Client: My target is a cupin type-2 domain-containing protein, possibly just one domain of it: MTTTPLSPIDLFASALHIHPDGVVQAAERRMTSSDSGACQIATFRVEADADVHADHWEMHPEAEEAVCCLTGGVRLYLRPTGPGGTEQMVPLRAGTAVIVPRGRWHRLELDTPSDLMSITLRHGTRLEKRTDTR

My starting design is an 87-residue minibinder: SKKEKLKELIKLLEEFAKKYGKPSAKSGLFYMYLQMAMEEVEDNEEVDLDKVKEILQNAIEAYRKVNKEVAEKLKKIFEKYMKEIQQ

A model of the two together, with the target as the first chain:
Amino acid sequence: MTTTPLSPIDLFASALHIHPDGVVQAAERRMTSSDSGACQIATFRVEADADVHADHWEMHPEAEEAVCCLTGGVRLYLRPTGPGGTEQMVPLRAGTAVIVPRGRWHRLELDTPSDLMSITLRHGTRLEKRTDTR
Amino acid sequence: SKKEKLKELIKLLEEFAKKYGKPSAKSGLFYMYLQMAMEEVEDNEEVDLDKVKEILQNAIEAYRKVNKEVAEKLKKIFEKYMKEIQQ
Repeated sequence: MTTTPLSPIDLFASALHIHPDGVVQAAERRMTSSDSGACQIATFRVEADADVHADHWEMHPEAEEAVCCLTGGVRLYLRPTGPGGTEQMVPLRAGTAVIVPRGRWHRLELDTPSDLMSITLRHGTRLEKRTDTR
Repeated sequence: SKKEKLKELIKLLEEFAKKYGKPSAKSGLFYMYLQMAMEEVEDNEEVDLDKVKEILQNAIEAYRKVNKEVAEKLKKIFEKYMKEIQQ
């Protein structure tokens, strides 16, 4: 017997976690507990390069990542994989997404204020600060 | 244990930061670094204290872009706990 009505979740305040057993759960946006196996869906309102962490490379070893642009526009950069390689840039307009391969270092830069959605397994995520920024 | 004290520190830093504002895109790096630190502690049989220390220092530095005054308070909490852990 269900007596609790459904309530909307504010996606800019909470993340959604999809667990391997199919349970979908709202969670605090950035939890410090290790929650391996749950897919996180996180939505960000971003207005400046600092909001997209333009001075950091990010990598997810346990899954591909869908980086979705819902409104606005951003640029996603893939770090070169070896000496002599070139940085790849993928522009993301509203209504588009890119699938970042597992283990690929990437960063974002902002073209205009945007709403973004990240879908990945965040366990094992690594960060590297770009050393040439001031 | 050293591991339990580090987990307590990471959770304390998280709770302190949340006291001054809800997590946001701008504060995202801080929380990502905290998650990295927690995983380093939980996923290894032996904790590399220097590595966890470096990750947490990076977390605090990232928070300076959000609020320099709160970041200094986080730094004081971090330094106090690290002294006790290293004894």

How does it sit?

Consultant: Every structure and outcome here is a computer prediction, not a measurement. The binder lies against the target mainly through helix 2. Its A25 touches target F44 and D51 and makes a backbone hydrogen bond to target H53. Binder L29, M32, Y33 and M36 gather around target L127, while E39 and D43 reach the target loop at H123 and G124. From helix 1, E14 meets target T32 and K18 pairs with target E28. From helix 3, K65 pairs with target D55.

Client: What does S24P do to complex formation?

Consultant: It is predicted to disfavour it. Neither residue at this loop position holds the target steadily, but neighbouring binder A25 loses its hydrogen bond to target H53 and its contact with target D51. Proline may constrain the entry into helix 2. The starting design remains the running best.

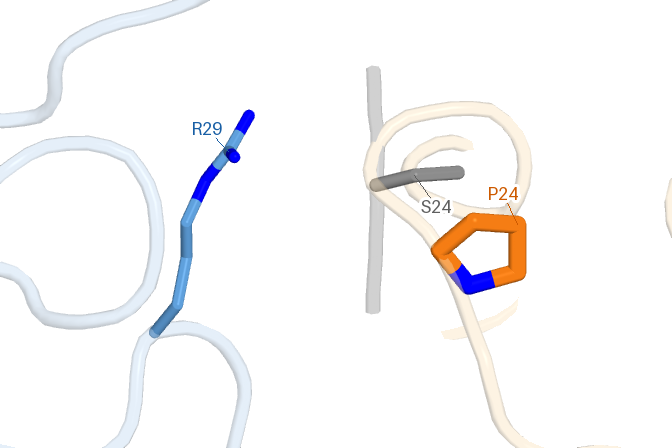
S24P near target R29, with the old side chain gray, the new one orange and target residues blue. Here and below, any dashes link polar atoms that lie close in one sampled model; a bond that most other predictions lack is treated as absent in the text.

Client: Should I expect K18L/G28Q to leave binding intact?

Consultant: It should change the predicted binding for the better. Position 18 trades its salt bridge with target E28 for packing against target R30. On helix 2, glycine only grazes the target, whereas glutamine rests on target F44. Binder I10 and E14 also engage target M31, and E14 escapes the like charge of target E28. Neither change can claim the credit alone, and both enter the running best.

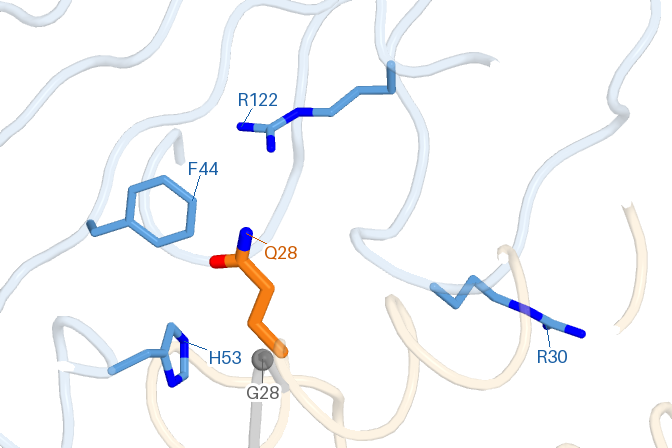
G28Q with target R30, F44, H53 and R122.

Client: How does Y31L affect affinity?

Consultant: Predicted affinity stays about the same. Tyrosine lies against target R30, and leucine keeps that contact while adding target R29. The ring seems dispensable, but the running best keeps it.

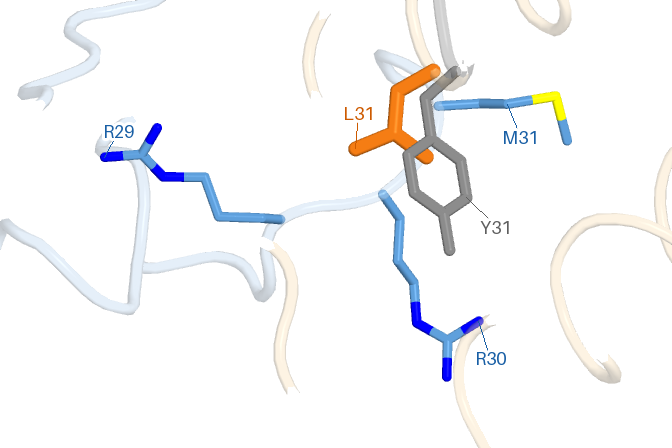
Y31L with target R29, R30 and M31.

Client: Should I prioritize making Q28N?

Consultant: There is no particular reason to, as predicted binding hardly moves. The shorter amide still reaches target F44, so either length appears to serve. Q28 stays.

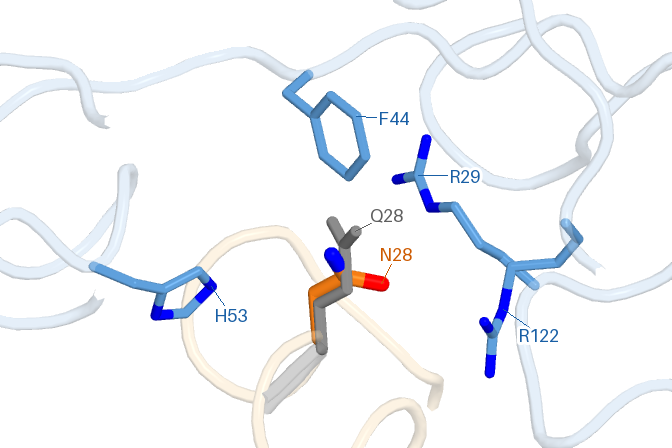
Q28N with target R29, F44, H53 and R122.

Client: What is the forecast for P23E/L29T?

Consultant: Complex formation is predicted to be disfavoured. Binder P23 rests on target R29, a contact that glutamate fails to hold. Leucine at 29 nestles among target H53, H56 and L127, which the smaller threonine only brushes. Either loss could matter, and the pair is dropped.

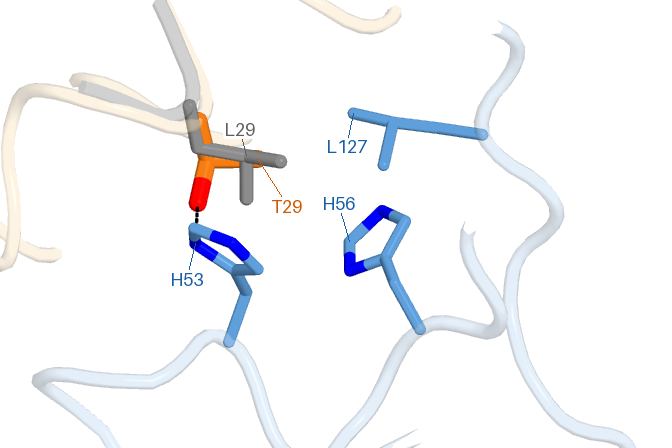
L29T with target H53, H56 and L127.

Client: Would L29Q/Q35N preserve binding or alter it?

Consultant: It is expected to make binding far worse. Glutamine at 29 keeps leucine's neighbours and even hydrogen bonds to target H53 and H56. Shortening 35, however, gives up packing on target M31 and a hydrogen bond to the backbone of target T32. Binder I10 and E14 also let go of target M31. That loosened loop, or the cost of burying a polar group at 29, may outweigh the new bonds. Neither change is kept.

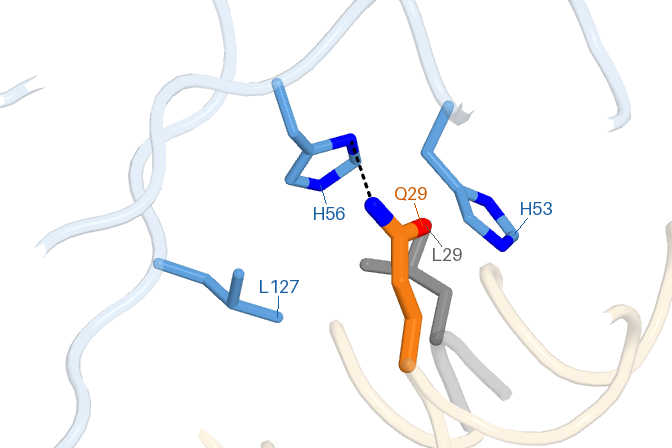
L29Q with target H53, H56 and L127.

Client: What happens to affinity with L29Y?

Consultant: It is predicted to rise. Tyrosine retains the contacts with target H53, H56 and L127 and extends to target E58, which it both touches and hydrogen bonds. The ring probably supplies the broad surface that leucine offers, with a hydroxyl suited to the carboxylate beyond. L29Y joins the running best.

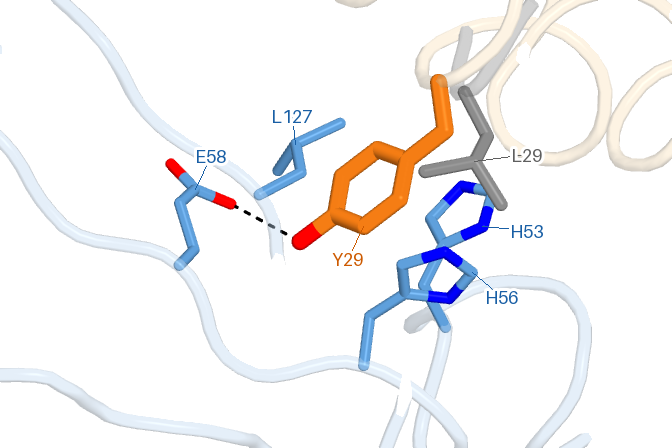
L29Y with target H53, H56, E58 and L127.

Client: Does Y33W/E39D deserve priority?

Consultant: No, predicted binding falls. Tryptophan still lies on target H56 and L127, but its hydrogen bond goes to target H53 instead of H56, and binder Y29 loses contact with H56. Aspartate at 39 seems too short to reproduce glutamate's packing on target H123 and its bond to the backbone of target G124. The two effects cannot be separated, and both changes are set aside.

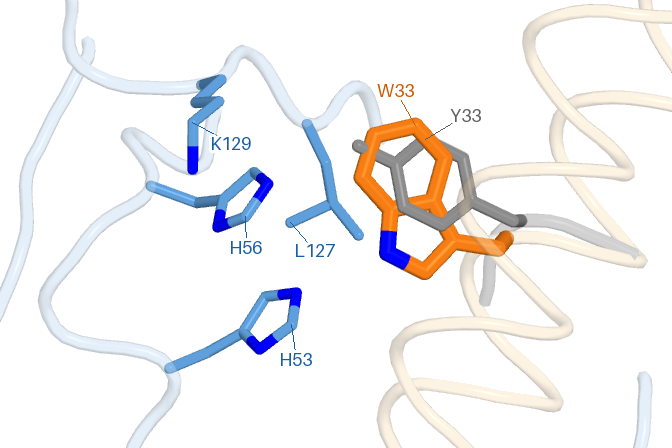
Y33W with target H53, H56, L127 and K129.

Client: How would E15L/E39Q affect formation of the complex?

Consultant: The prediction is unfavourable. Leucine removes the salt bridge from binder E15 to target R30. Glutamine at 39 has glutamate's length without its charge and only skims target H123 to T125, while binder D43 loses its bond to target H123. Length alone may therefore be insufficient at 39. The running best stands.

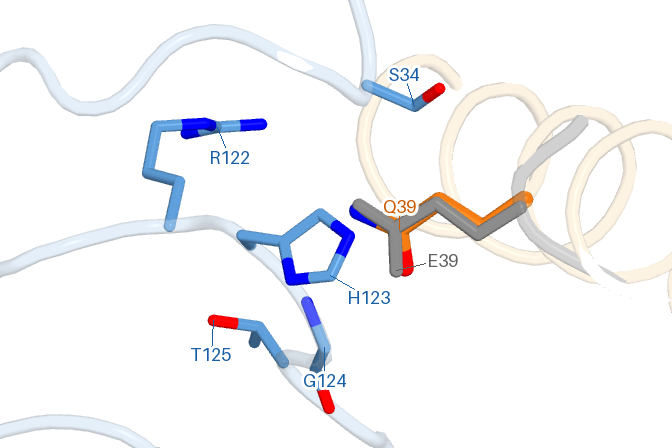
E39Q with target H123, G124 and T125.

Client: Does S24P leave binding intact on the current running best?

Consultant: It changes the predicted binding for the worse. Unlike serine, the proline now touches target R29, but binder P23 loses that same contact, A25 leaves target F44, and E14 stops packing against target R30. In both backgrounds, proline seems to unsettle its neighbours. Serine stays.

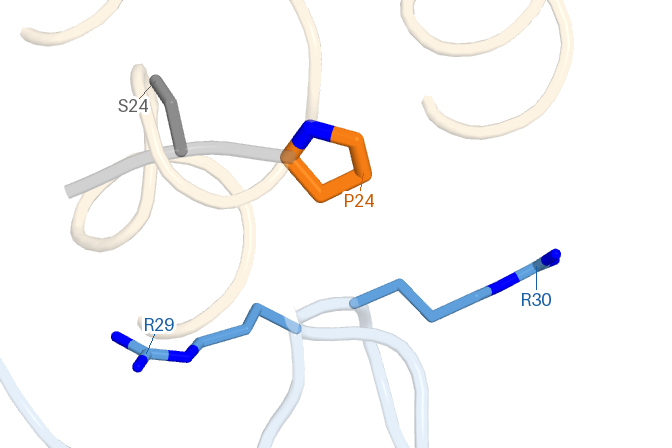
S24P with target R29 and R30, the old binder laid onto the new pose.

Client: How does K83A change affinity?

Consultant: The predicted affinity is essentially unchanged. This helix 4 position has no lasting target contact with either side chain, so the change is not adopted.

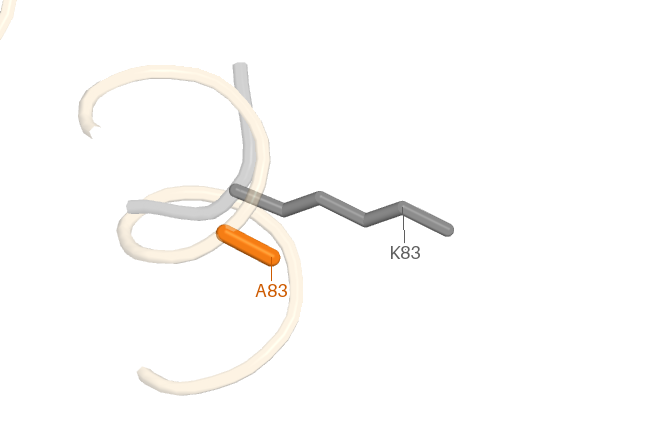
K83A, with no target residue close enough to draw.

Client: Should A25M/Q35H be high on my list?

Consultant: No, predicted binding drops sharply. Methionine touches target F44 and R45 but lacks alanine's backbone bond to target H53. Histidine stays against target M31 yet loses the bond to target T32, and binder I10 and E14 lose contacts with target M31 and R30. Bulk at 25 may shift the helix, though the change at 35 could equally be responsible. Both are discarded.

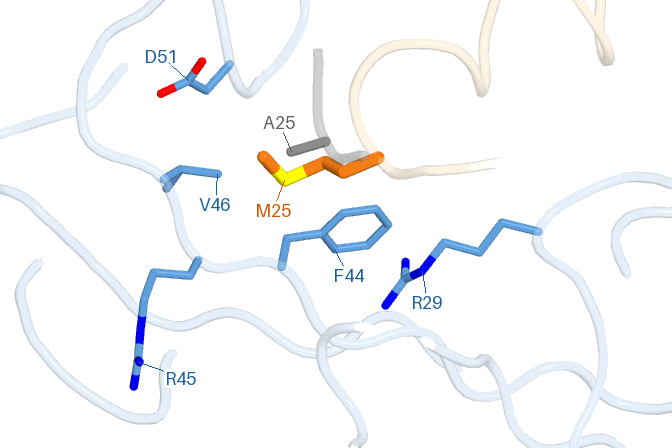
A25M with target F44, R45, V46 and D51.

Client: What do you predict for E15D/A25D?

Consultant: Complex formation should be less favourable. The shorter acid at 15 loses the salt bridge to target R30. Aspartate at 25 keeps target F44 and bonds to the backbones of target F12 and R45 instead of H53. Meanwhile, packing is lost between binder L18 and target R30, binder Y29 and target E58, and binder E39 and target H123. This suggests a shifted fit that the new bonds do not repay. The running best is unchanged.

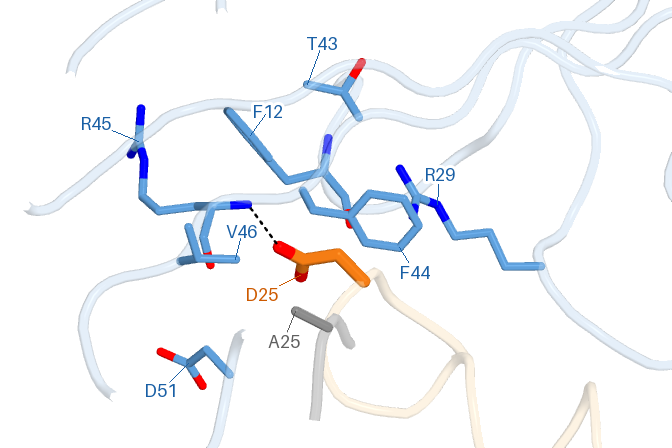
A25D with target F12, F44, R45 and D51.

Client: Should I expect E15Q to alter binding?

Consultant: Predicted binding stays largely intact, although glutamine makes only fleeting contact with target R30. The salt bridge thus looks expendable, which points toward E39Q and A25D as the likelier liabilities in the earlier pairs, without proving it. E15 stays.

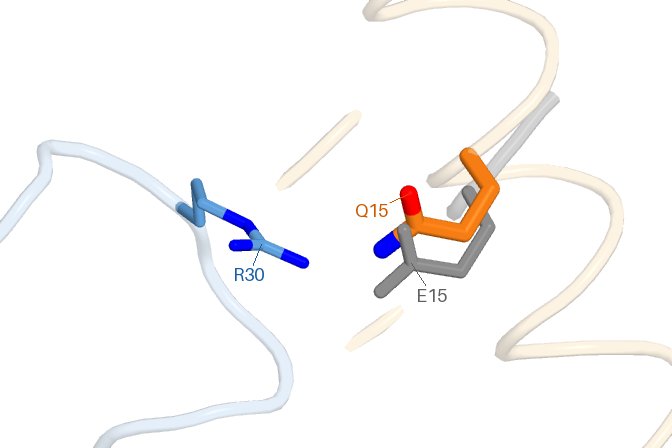
E15Q with target R30.

Client: Which way does Q28F/Y29N move affinity?

Consultant: It is predicted to lower it. Phenylalanine keeps target F44 and adds target R122. Asparagine keeps target H53 and L127 but gives up H56 and E58, and binder M32 moves off target E58 and L127 toward R122. Losing the tyrosine plausibly weakens this patch, though Q28F is not tested alone. Neither is carried forward.

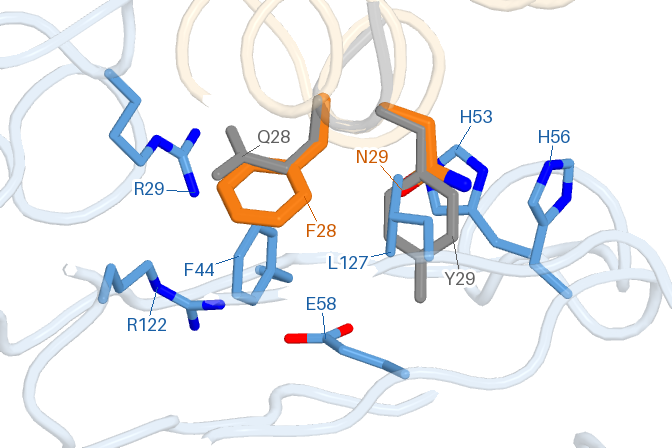
Q28F/Y29N with target F44, H53, H56, E58, R122 and L127.

Client: Is E42S worth prioritizing?

Consultant: Not especially, since predicted binding is about level. Although it is on helix 2, position 42 makes no sustained target contact as glutamate or serine. E42 stays.

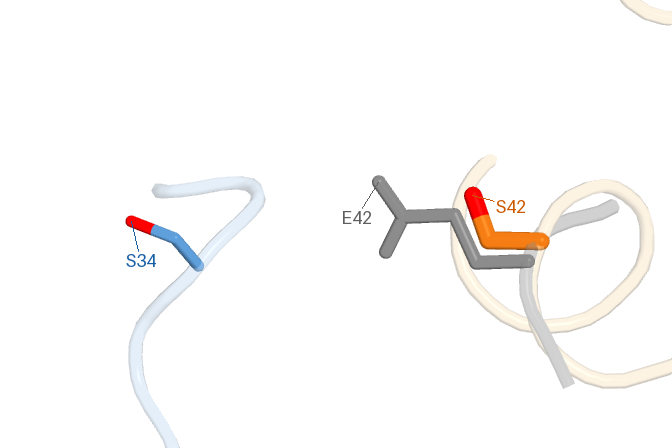
E42S near target S34.

Client: What outcome do you foresee for Y33F/Q35L?

Consultant: Complex formation is predicted to be about as favourable as before. Phenylalanine loses the hydrogen bond to target H56 but still lies on H56 and L127. Leucine loses the bond to target T32 but packs against target M31 and R122. Packing may matter more than these bonds, so the lost T32 bond is an incomplete explanation for the pairs containing Q35N and Q35H. The running best holds.

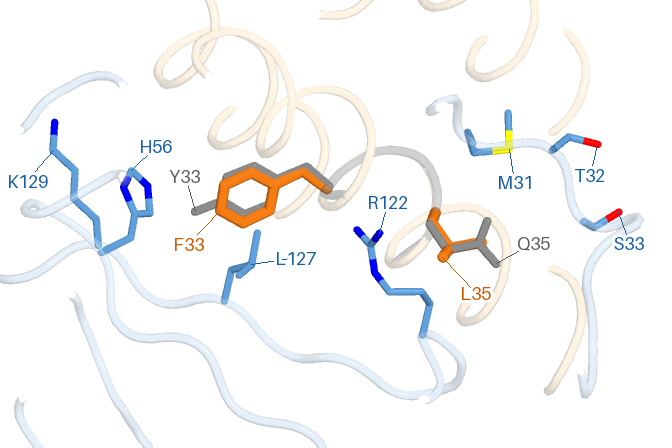
Y33F/Q35L with target M31, T32, H56, R122 and L127.

Client: Would K65L change binding?

Consultant: It is expected to leave it much the same. This helix 3 position exchanges a salt bridge with target D55 for nonpolar contact with target A50. Either arrangement appears acceptable, and lysine is retained.

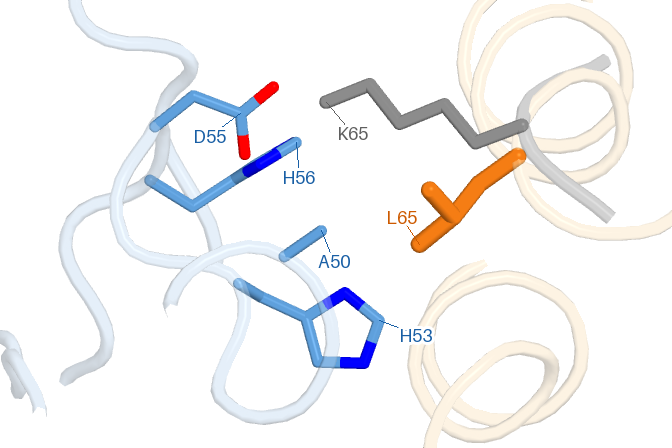
K65L with target A50, H53, D55 and H56.

Client: Which design comes out best overall?

Consultant: The one carrying K18L/G28Q/L29Y, which has a confidently modelled interface and better predicted binding than the start: SKKEKLKELIKLLEEFALKYGKPSAKSQYFYMYLQMAMEEVEDNEEVDLDKVKEILQNAIEAYRKVNKEVAEKLKKIFEKYMKEIQQ

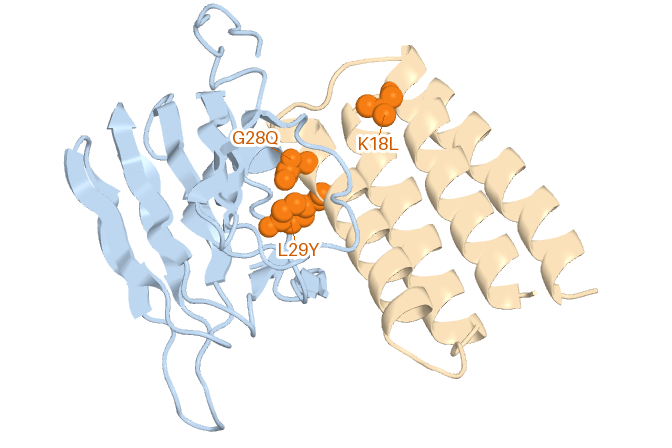
The whole final complex, with the target pale blue, the binder pale orange and side chains that differ from the start as orange spheres.

Client: So what does this target want from a binder?

Consultant: The predictions favour a helix that covers target H53, H56, E58 and L127. The clearest preference is tyrosine at binder position 29, flanked by M32, M36 and a tyrosine or phenylalanine at 33. They also favour small A25 and an amide at 28 against target F44, and E39 with D43 at the target's H123 loop. Target R30 and M31 are best kept covered by binder I10, E14, L18, tyrosine or leucine at 31, and glutamine or leucine at 35.

Avoid proline at 24. The evidence from paired changes also argues, less firmly, against smaller or amide side chains at 29, methionine or aspartate at 25, asparagine or histidine at 35, and shortening or neutralizing E39. The charges at binder 15, 42, 65 and 83 appear individually optional. Overall, the predictions favour keeping these patches packed together over adding hydrogen bonds at their expense.